# Mutations in a minibinder against a RidA family protein

The target was a RidA family protein from Cloacibacillus evryensis.

Target sequence: MAKNGTFHLGGNRMTRKVVNCDKVPPAIGSYSQGVWAGNLLFLTGVCGADAGSGEILGHGDIRVETKAAMETAKAMLASEGLTFDNVVNARIYITSFDDFKKIDEVYRSYFTAPYPARATVETAKLADGAHVEIVFVAYKE

Starting binder sequence: SYVERKQREFERRIEVVRRKVERLEPDDRAHVRNLLRYLENLMAKLAAGILPERIIKRIEMVLDTAEAIVARYD

Backbone model:
Amino acid sequence: MAKNGTFHLGGNRMTRKVVNCDKVPPAIGSYSQGVWAGNLLFLTGVCGADAGSGEILGHGDIRVETKAAMETAKAMLASEGLTFDNVVNARIYITSFDDFKKIDEVYRSYFTAPYPARATVETAKLADGAHVEIVFVAYKE
Amino acid sequence: SYVERKQREFERRIEVVRRKVERLEPDDRAHVRNLLRYLENLMAKLAAGILPERIIKRIEMVLDTAEAIVARYD
């Protein structure tokens, strides 16, 4: 039976349920940390930001920054009972392809094959001075 | 001082949000509770003198978000 734009079946939730993970930076502005659409979970882009200050971690070390971003995604997934095994799609936005190999080394350490579908794009600028932002879509069977 | 004045302003605004949070629908309530927890961390950094101009701007953004959510229930 559907309720308030989300579907609840035996206490389970479905569409338009939002993520409010308390272990990562809260949504500041007109967005949610994540939104369920049926069995698909659309997560907000994650950056390597410190939860307390919002500063990008790593002080120019892209591996540290990427790890912080991945740990943010991990916490959001875990808050919904998911792991990276549930991730089916990733969009990676970077400010320099010179960083790609380092970013990829950290990124892939969170997965086992088969990997999610993925695209990587170089952009001129990311919010808050970030050098990497990653957008995941997850699927729950 | 300017920082002290902002701290008192922020404390008043936080208290108003805190008093309104329980009336919100569950998802909005969870979101605002997370914003309030983040604000407490930022206020502690401000009181400690850590990057005051930057922290003030961040507090304003977070408060604006929380206030906008609670205002939908006025």

All structures and binding effects described here were predicted by a model, and none should be taken as an experimental result.

1. The first candidate combined K45R with L51K, and its predicted affinity was higher than that of the starting design. On helix 2, Lys45 had rested against target Gly52, whereas arginine lay against neighbouring Ser53. In the binder's following loop, Leu51 had only grazed target Glu55, but lysine formed a salt bridge with it. That charge pairing was a plausible source of the gain, although neither mutation was isolated. Both were carried into the running best.

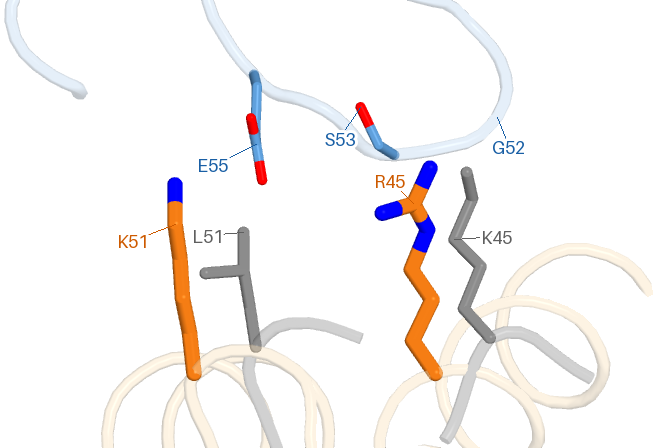
K45R and L51K beside target Gly52, Ser53 and Glu55, with old side chains in gray, new ones in orange and target residues in blue. Each close-up shows one of several predicted models, with close polar atoms joined by dashes; only those that persist from model to model count as bonds in the text.

2. E25M was predicted to be harmless, with no real gain either. Neither glutamate nor methionine at this binder loop position kept up a contact with the target, which probably explained the indifference. The mutation was not retained.

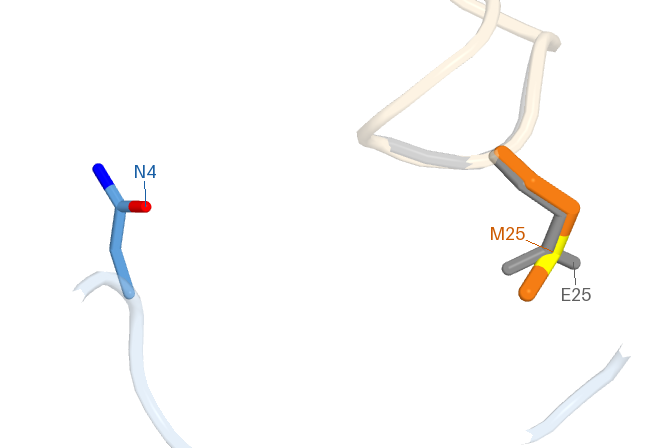
E25M, shown with target Asn4.

3. A30Y with H31K was predicted to destabilize the complex severely. On helix 2, Ala30 had sat against target Asn20, and His31 had hydrogen-bonded to the backbone of target Ala27. The mutant could not be placed reliably on the target, so there were no new contacts to interpret. Crowding by tyrosine or loss of the histidine's bond could have been responsible.

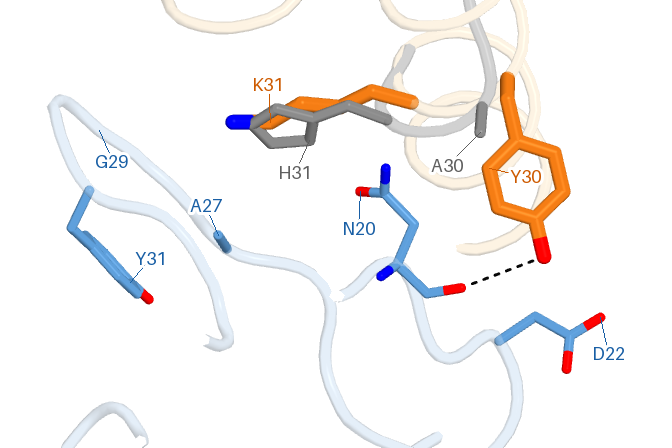
H31K and A30Y with target Asn20, Asp22, Ala27, Gly29 and Tyr31.

4. Y38F gave a better predicted binder and joined the running best. Removing the hydroxyl from this helix 2 residue cost a hydrogen bond to the backbone of target Ser53, but the ring still covered target Pro26, Ile28, Gly52 and Ser53, and now reached Gly54. Binder Arg58 took up a bond to the Ser53 backbone and paired with target Glu55, which binder Lys51 released. Binder Asn34 also gained a bond to the backbone of target Cys21. The hydroxyl may have kept the ring from settling fully against the target's loops.

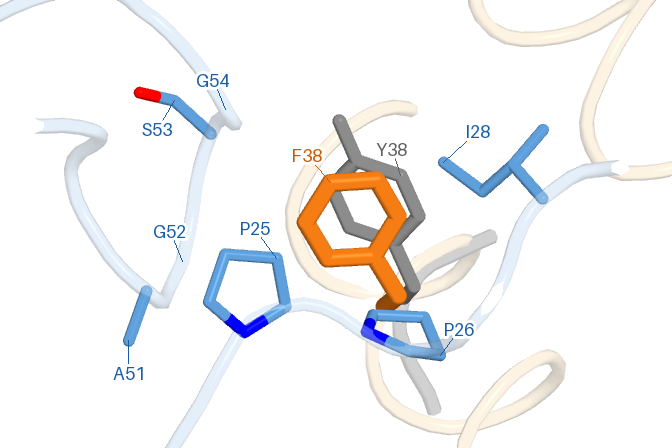
Y38F among target Pro25, Pro26, Ile28 and Ala51 through Gly54.

5. With R23G, F38Q, A44E and T65F, predicted affinity was much lower. Gln38 hydrogen-bonded to the backbone of target Ala51 but gave up the ring's contacts with Ile28, Ser53 and Gly54. On helix 3, Phe65 lay against target Ile28 and Gly29 without threonine's bond to the Gly29 backbone. Binder Arg54 and Arg58 also lost their salt bridges. Binder positions 23 and 44 stayed off the target, so the other mutations seemed the likelier causes.

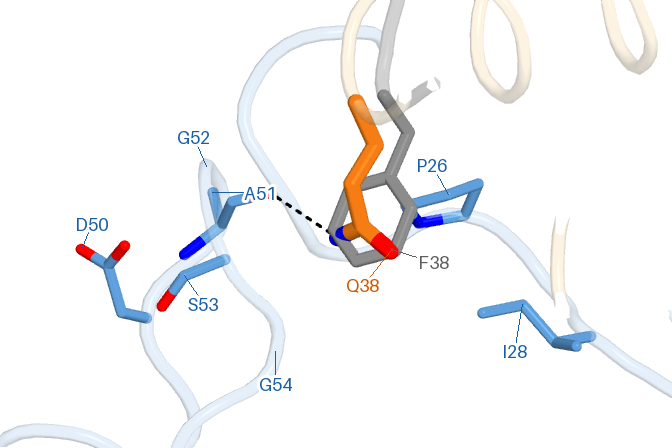
F38Q with target Pro26, Ile28 and Asp50 through Gly54.

6. Taken together, E15A, I55T, V62A and R72K were predicted to stabilize the complex, and this candidate became the running best. The mutated residues' own contacts did not explain why. Binder positions 15 and 72 never engaged the target, Thr55 lost isoleucine's faint touch on target Glu55, and Ala62 largely withdrew from target Ile28. Elsewhere, binder Arg45 and Lys51 gained salt bridges to target Glu55, so smaller side chains on helix 3 perhaps let the binder sit differently.

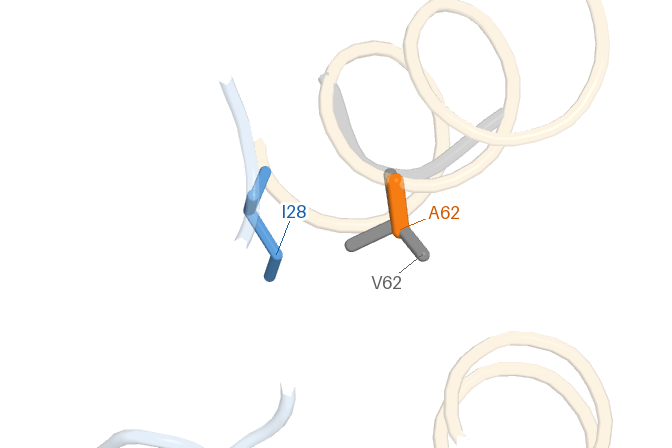
V62A beside target Ile28.

7. R58A left predicted affinity essentially unchanged. From helix 3, the arginine had hydrogen-bonded to the backbone of target Ser53 and Gly54 and formed salt bridges with Glu55 and Asp128; alanine did none of this. Such polar contacts may only just have repaid the cost of desolvating and ordering a long side chain. The running best kept Arg58.

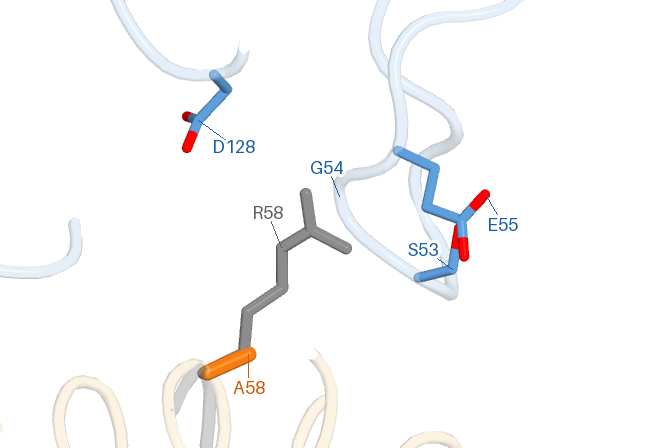
R58A with target Ser53, Gly54, Glu55 and Asp128.

8. The candidate carrying D27L, F38L, N41Q and L42F, all on helix 2, was a far poorer predicted binder. Leu38 held on to target Pro26 and Ile28 but no longer reached Ala51 through Gly54. Leu27 kept the main-chain bond to target Asn20 while losing Val18. Gln41 leaned more firmly on target Gly52, and Phe42 only brushed Ser53. Losing the ring at binder position 38 was a reasonable suspect, though it could not be separated from the rest.

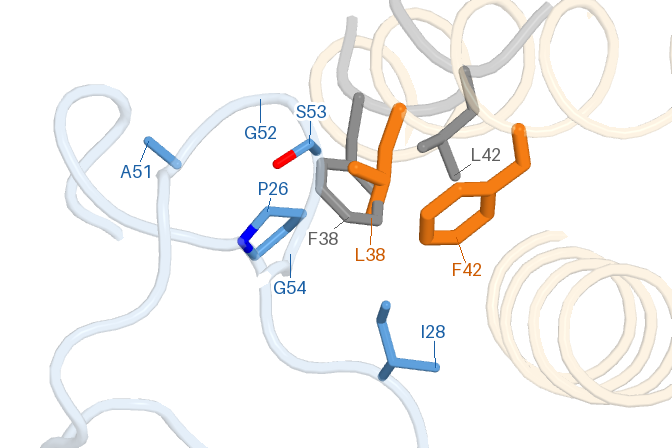
F38L and L42F with target Pro26, Ile28 and Ala51 through Gly54.

9. D27E, A30R, N34Q and T65V were jointly predicted to be very harmful. Arg30 and Gln34 both hydrogen-bonded to the backbone of target Asn20, and Gln34 also bonded to target Asp22. However, Glu27 lost the main-chain bond to Asn20, and Val65, lacking a hydroxyl, lost the bond to target Gly29. The longer side chains' new bonds apparently did not make up for what was disturbed.

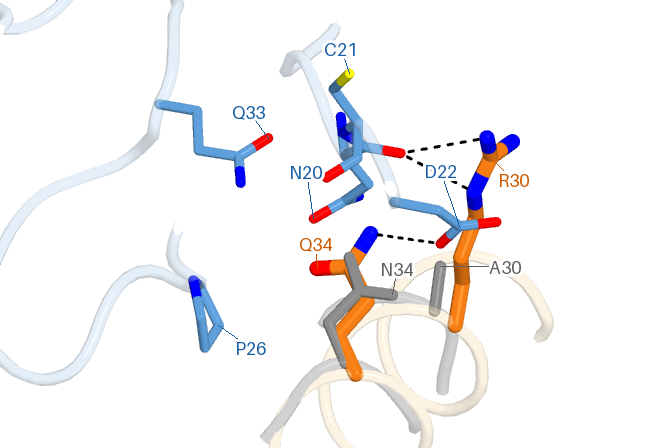
N34Q and A30R with target Asn20, Cys21, Asp22, Pro26 and Gln33.

10. Predicted affinity was lower with H31T and L35V. Thr31 bonded to target Asn20 in place of the Ala27 backbone, and Val35 touched target Ile28 in place of Pro26. Binder Asp27 and Asn34 lost their bonds to target Asn20 and Cys21, respectively. These shorter, β-branched residues may have shifted the seating of helix 2.

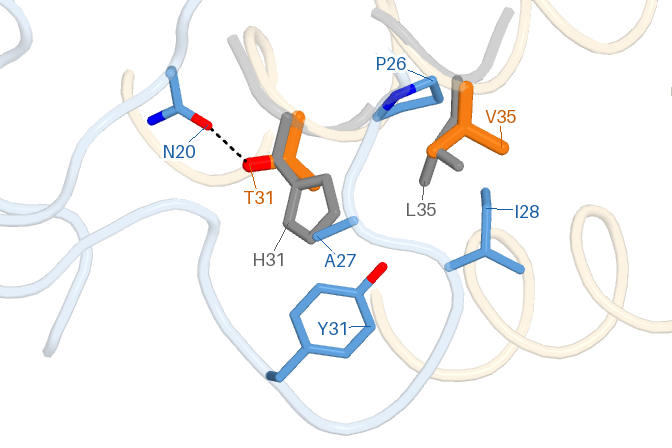
L35V and H31T with target Asn20, Pro26, Ala27, Ile28 and Tyr31.

11. The combination of H31Q, L42H, K51V and R58I was predicted to destabilize the complex greatly. Gln31 preserved the bond to the backbone of target Ala27, and His42 added one to that of Ser53. Val51 and Ile58 left the interface, removing positive charges beside target Glu55, while binder Phe38 lost target Ala51, Gly52 and Ser53. Since alanine had been tolerated at binder position 58, the missing arginine contacts alone were an unlikely explanation.

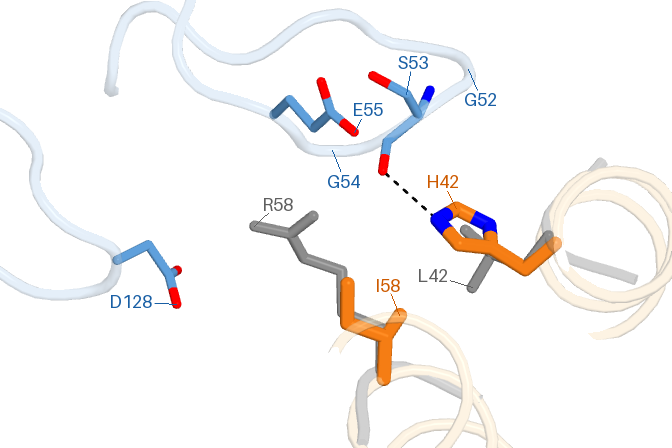
R58I and L42H with target Gly52 through Glu55 and Asp128.

12. N41D plus R45M made a much poorer predicted binder. Asp41, like the asparagine, merely skimmed target Gly52. Met45 stayed against target Ser53 but could not pair with Glu55, and binder Phe38 slipped off target Ala51, Ser53 and Gly54. Both mutations made helix 2 more negative near an acidic target loop, which may have been unfavorable.

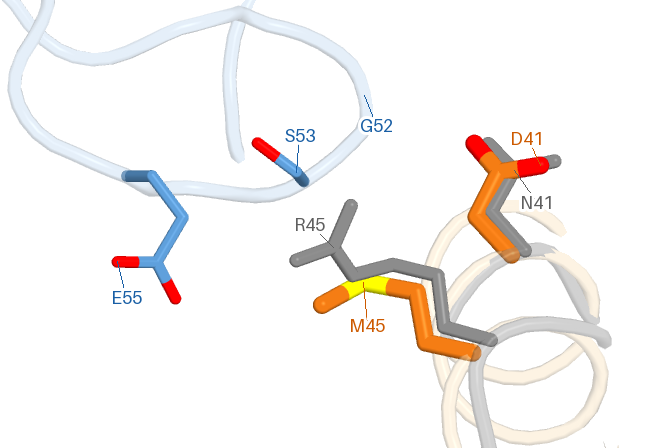
R45M and N41D with target Gly52, Ser53 and Glu55.

13. F38I on its own sharply lowered predicted affinity. Isoleucine retained target Pro26 and Ile28 but, like leucine earlier, missed the whole stretch from Ala51 to Gly54. Binder Leu42, Arg54 and Arg58 each lost a contact in that region too. Hydrophobicity was evidently not enough: the glycine-rich target loop seemed to need a broad, flat ring against its exposed backbone.

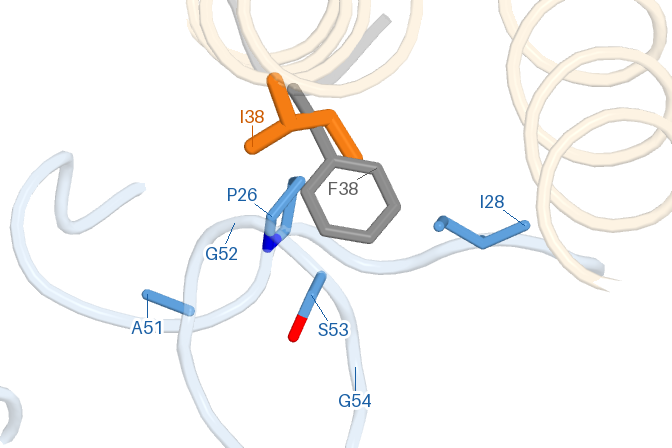
F38I with target Pro26, Ile28 and Ala51 through Gly54.

14. R45M alone was predicted to be harmless, though it did not replace the running best. Methionine preserved the contact with target Ser53, and the salt bridge to Glu55 appeared dispensable. This pointed to N41D, alone or in concert with Met45, as the trouble in candidate 12.

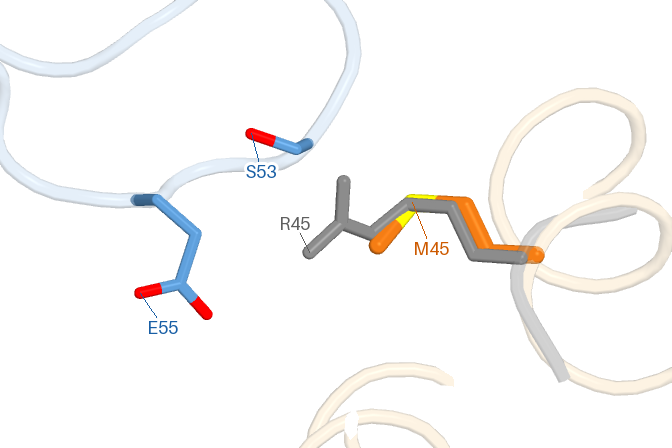
R45M beside target Ser53 and Glu55.

15. With L42V, predicted affinity stayed about the same. Valine still met target Ser53, although binder Phe38 lost target Ala51 and Gly54, and binder Arg58 lost its bond to Ser53. Some contacts at the edge of the ring therefore seemed expendable. Leu42 remained in the running best.

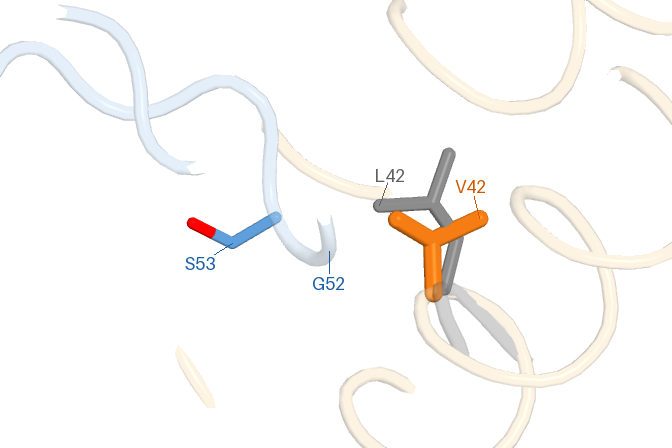
L42V beside target Gly52 and Ser53.

16. L42F, R54Q, R58K and T65I were predicted to be strongly harmful as a set. On helix 3, Gln54 and Lys58 both lost target Glu55, although the lysine still paired with Asp128. Ile65 touched target Ile28 and Gly29 but offered no hydrogen bond. Phe42 stayed on target Ser53 while binder Phe38 lost Ala51 through Ser53, suggesting that the added bulk displaced the neighbouring ring. No single mutation could be blamed.

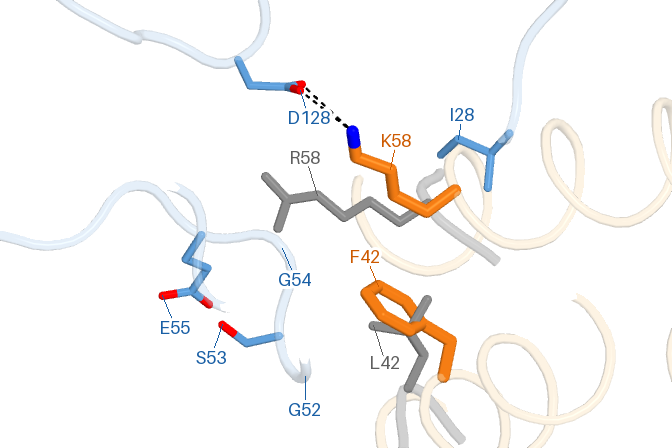
R58K and L42F with target Ile28, Gly52 through Glu55 and Asp128.

17. R45K with R58Q yielded a poorer predicted binder. Lys45 kept the salt bridge to target Glu55 but came away from Ser53, and Gln58 retained only the bond to the Ser53 backbone. Binder Leu42 also lost that serine. Each arginine had been replaceable singly, by methionine or alanine, so the cost may have come from reduced coverage of target Ser53 or from changing both at once.

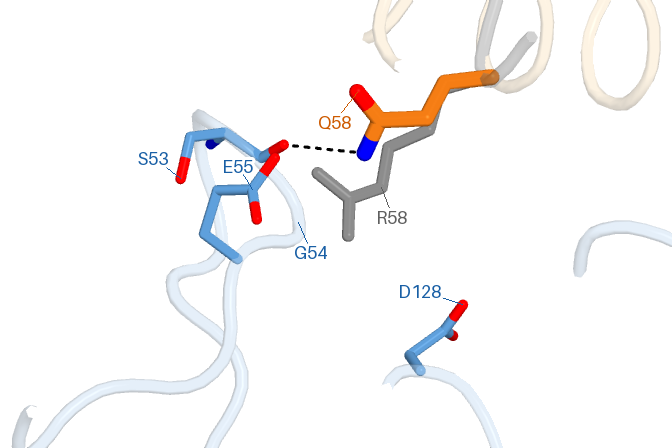
R58Q with target Ser53, Gly54, Glu55 and Asp128.

18. For D27E with N34F, predicted affinity was far lower. Glu27 made only glancing contacts where aspartate had rested on target Val18 and bonded through its main chain to Asn20. Phe34 spread over target Cys21, Asp22, Pro25 and Pro26 but forfeited the bond to the Cys21 backbone, and binder Ala30 lost target Asn20. Despite new polar contacts from binder Arg37 and Asn41, the larger residues probably lifted this end of helix 2 away.

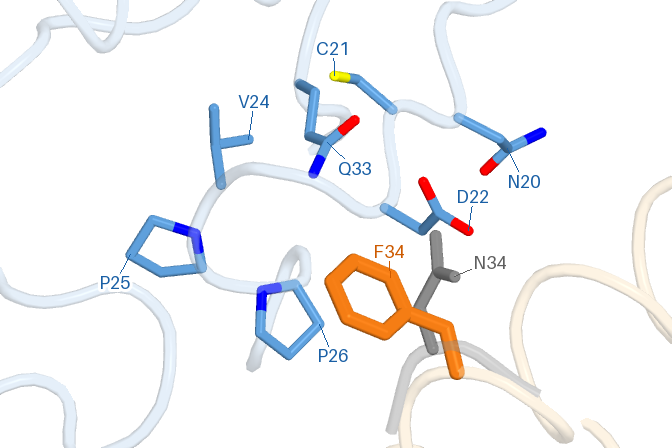
N34F with target Asn20 through Asp22, Val24 through Pro26 and Gln33.

19. R37A, M43R, R45Y and E53A together were predicted to destabilize the complex. Ala37 lost a marginal contact with target Asp22, Tyr45 kept target Ser53 without the bridge to Glu55, and binder Phe38 lost target Ala51. Binder positions 43 and 53 remained off the interface. The bridge and the Ala51 contact had each been lost before without penalty, so the contacts did not readily account for this result.

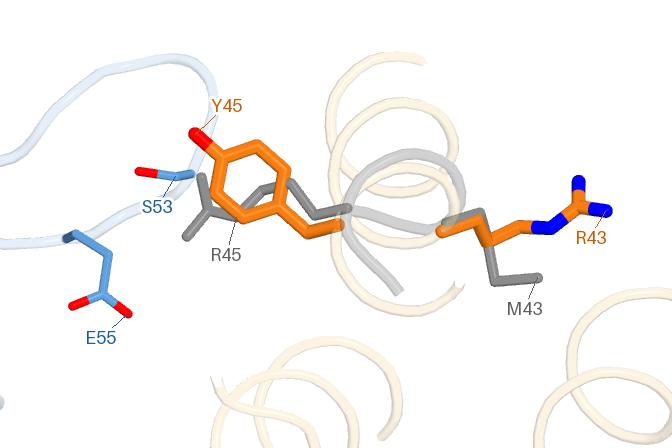
R45Y and M43R with target Ser53 and Glu55.

The best design overall was candidate 6, which carried E15A, Y38F, K45R, L51K, I55T, V62A and R72K. It was a far better predicted binder than the start, and its interface was modelled with confidence.

Final binder sequence: SYVERKQREFERRIAVVRRKVERLEPDDRAHVRNLLRFLENLMARLAAGIKPERTIKRIEMALDTAEAIVAKYD

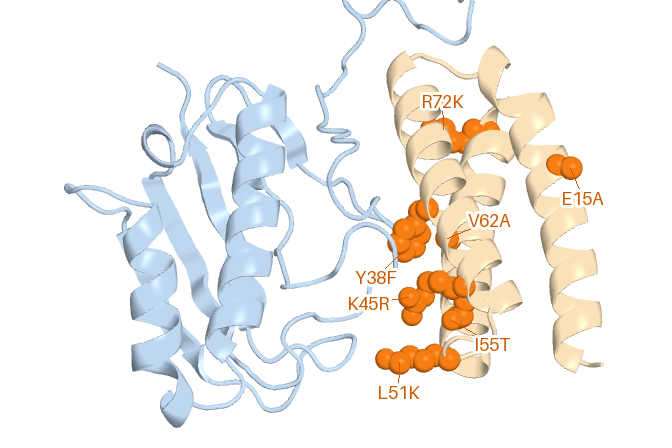
The whole final complex, with the target in pale blue, the binder in pale orange and side chains that differ from the start as orange spheres.

Most clearly, the predictions favored phenylalanine at binder position 38, spanning target Pro26 and Ile28 and the loop from Ala51 to Gly54. Tyrosine served less well and isoleucine far less well, while leucine and glutamine appeared only in much poorer combinations.

Along target Val18 to Gly29, they favored keeping the binder's original, modestly sized residues: Asp27, Ala30 and Leu35 for close fit, and His31, Asn34 and Thr65 for hydrogen bonds to the target backbone. That evidence came from grouped mutations, and binder Met61, which lay against target Ile28, was never varied.

Around target Glu55 and Asp128, the preferred binder surface was positive, supplied by Arg45, Lys51, Arg54 and Arg58, although Arg45 or Arg58 could be spared individually. Against target Ser53, binder position 42 accepted leucine or valine, and position 45 accepted the long chain of arginine or methionine. The predictions argued against removing the binder's ring at 38 and, more tentatively, against aspartate at 41, rings at 42, larger residues at 27, 30 and 34, losing the hydroxyl at 65, or stripping several positive charges from around target Glu55.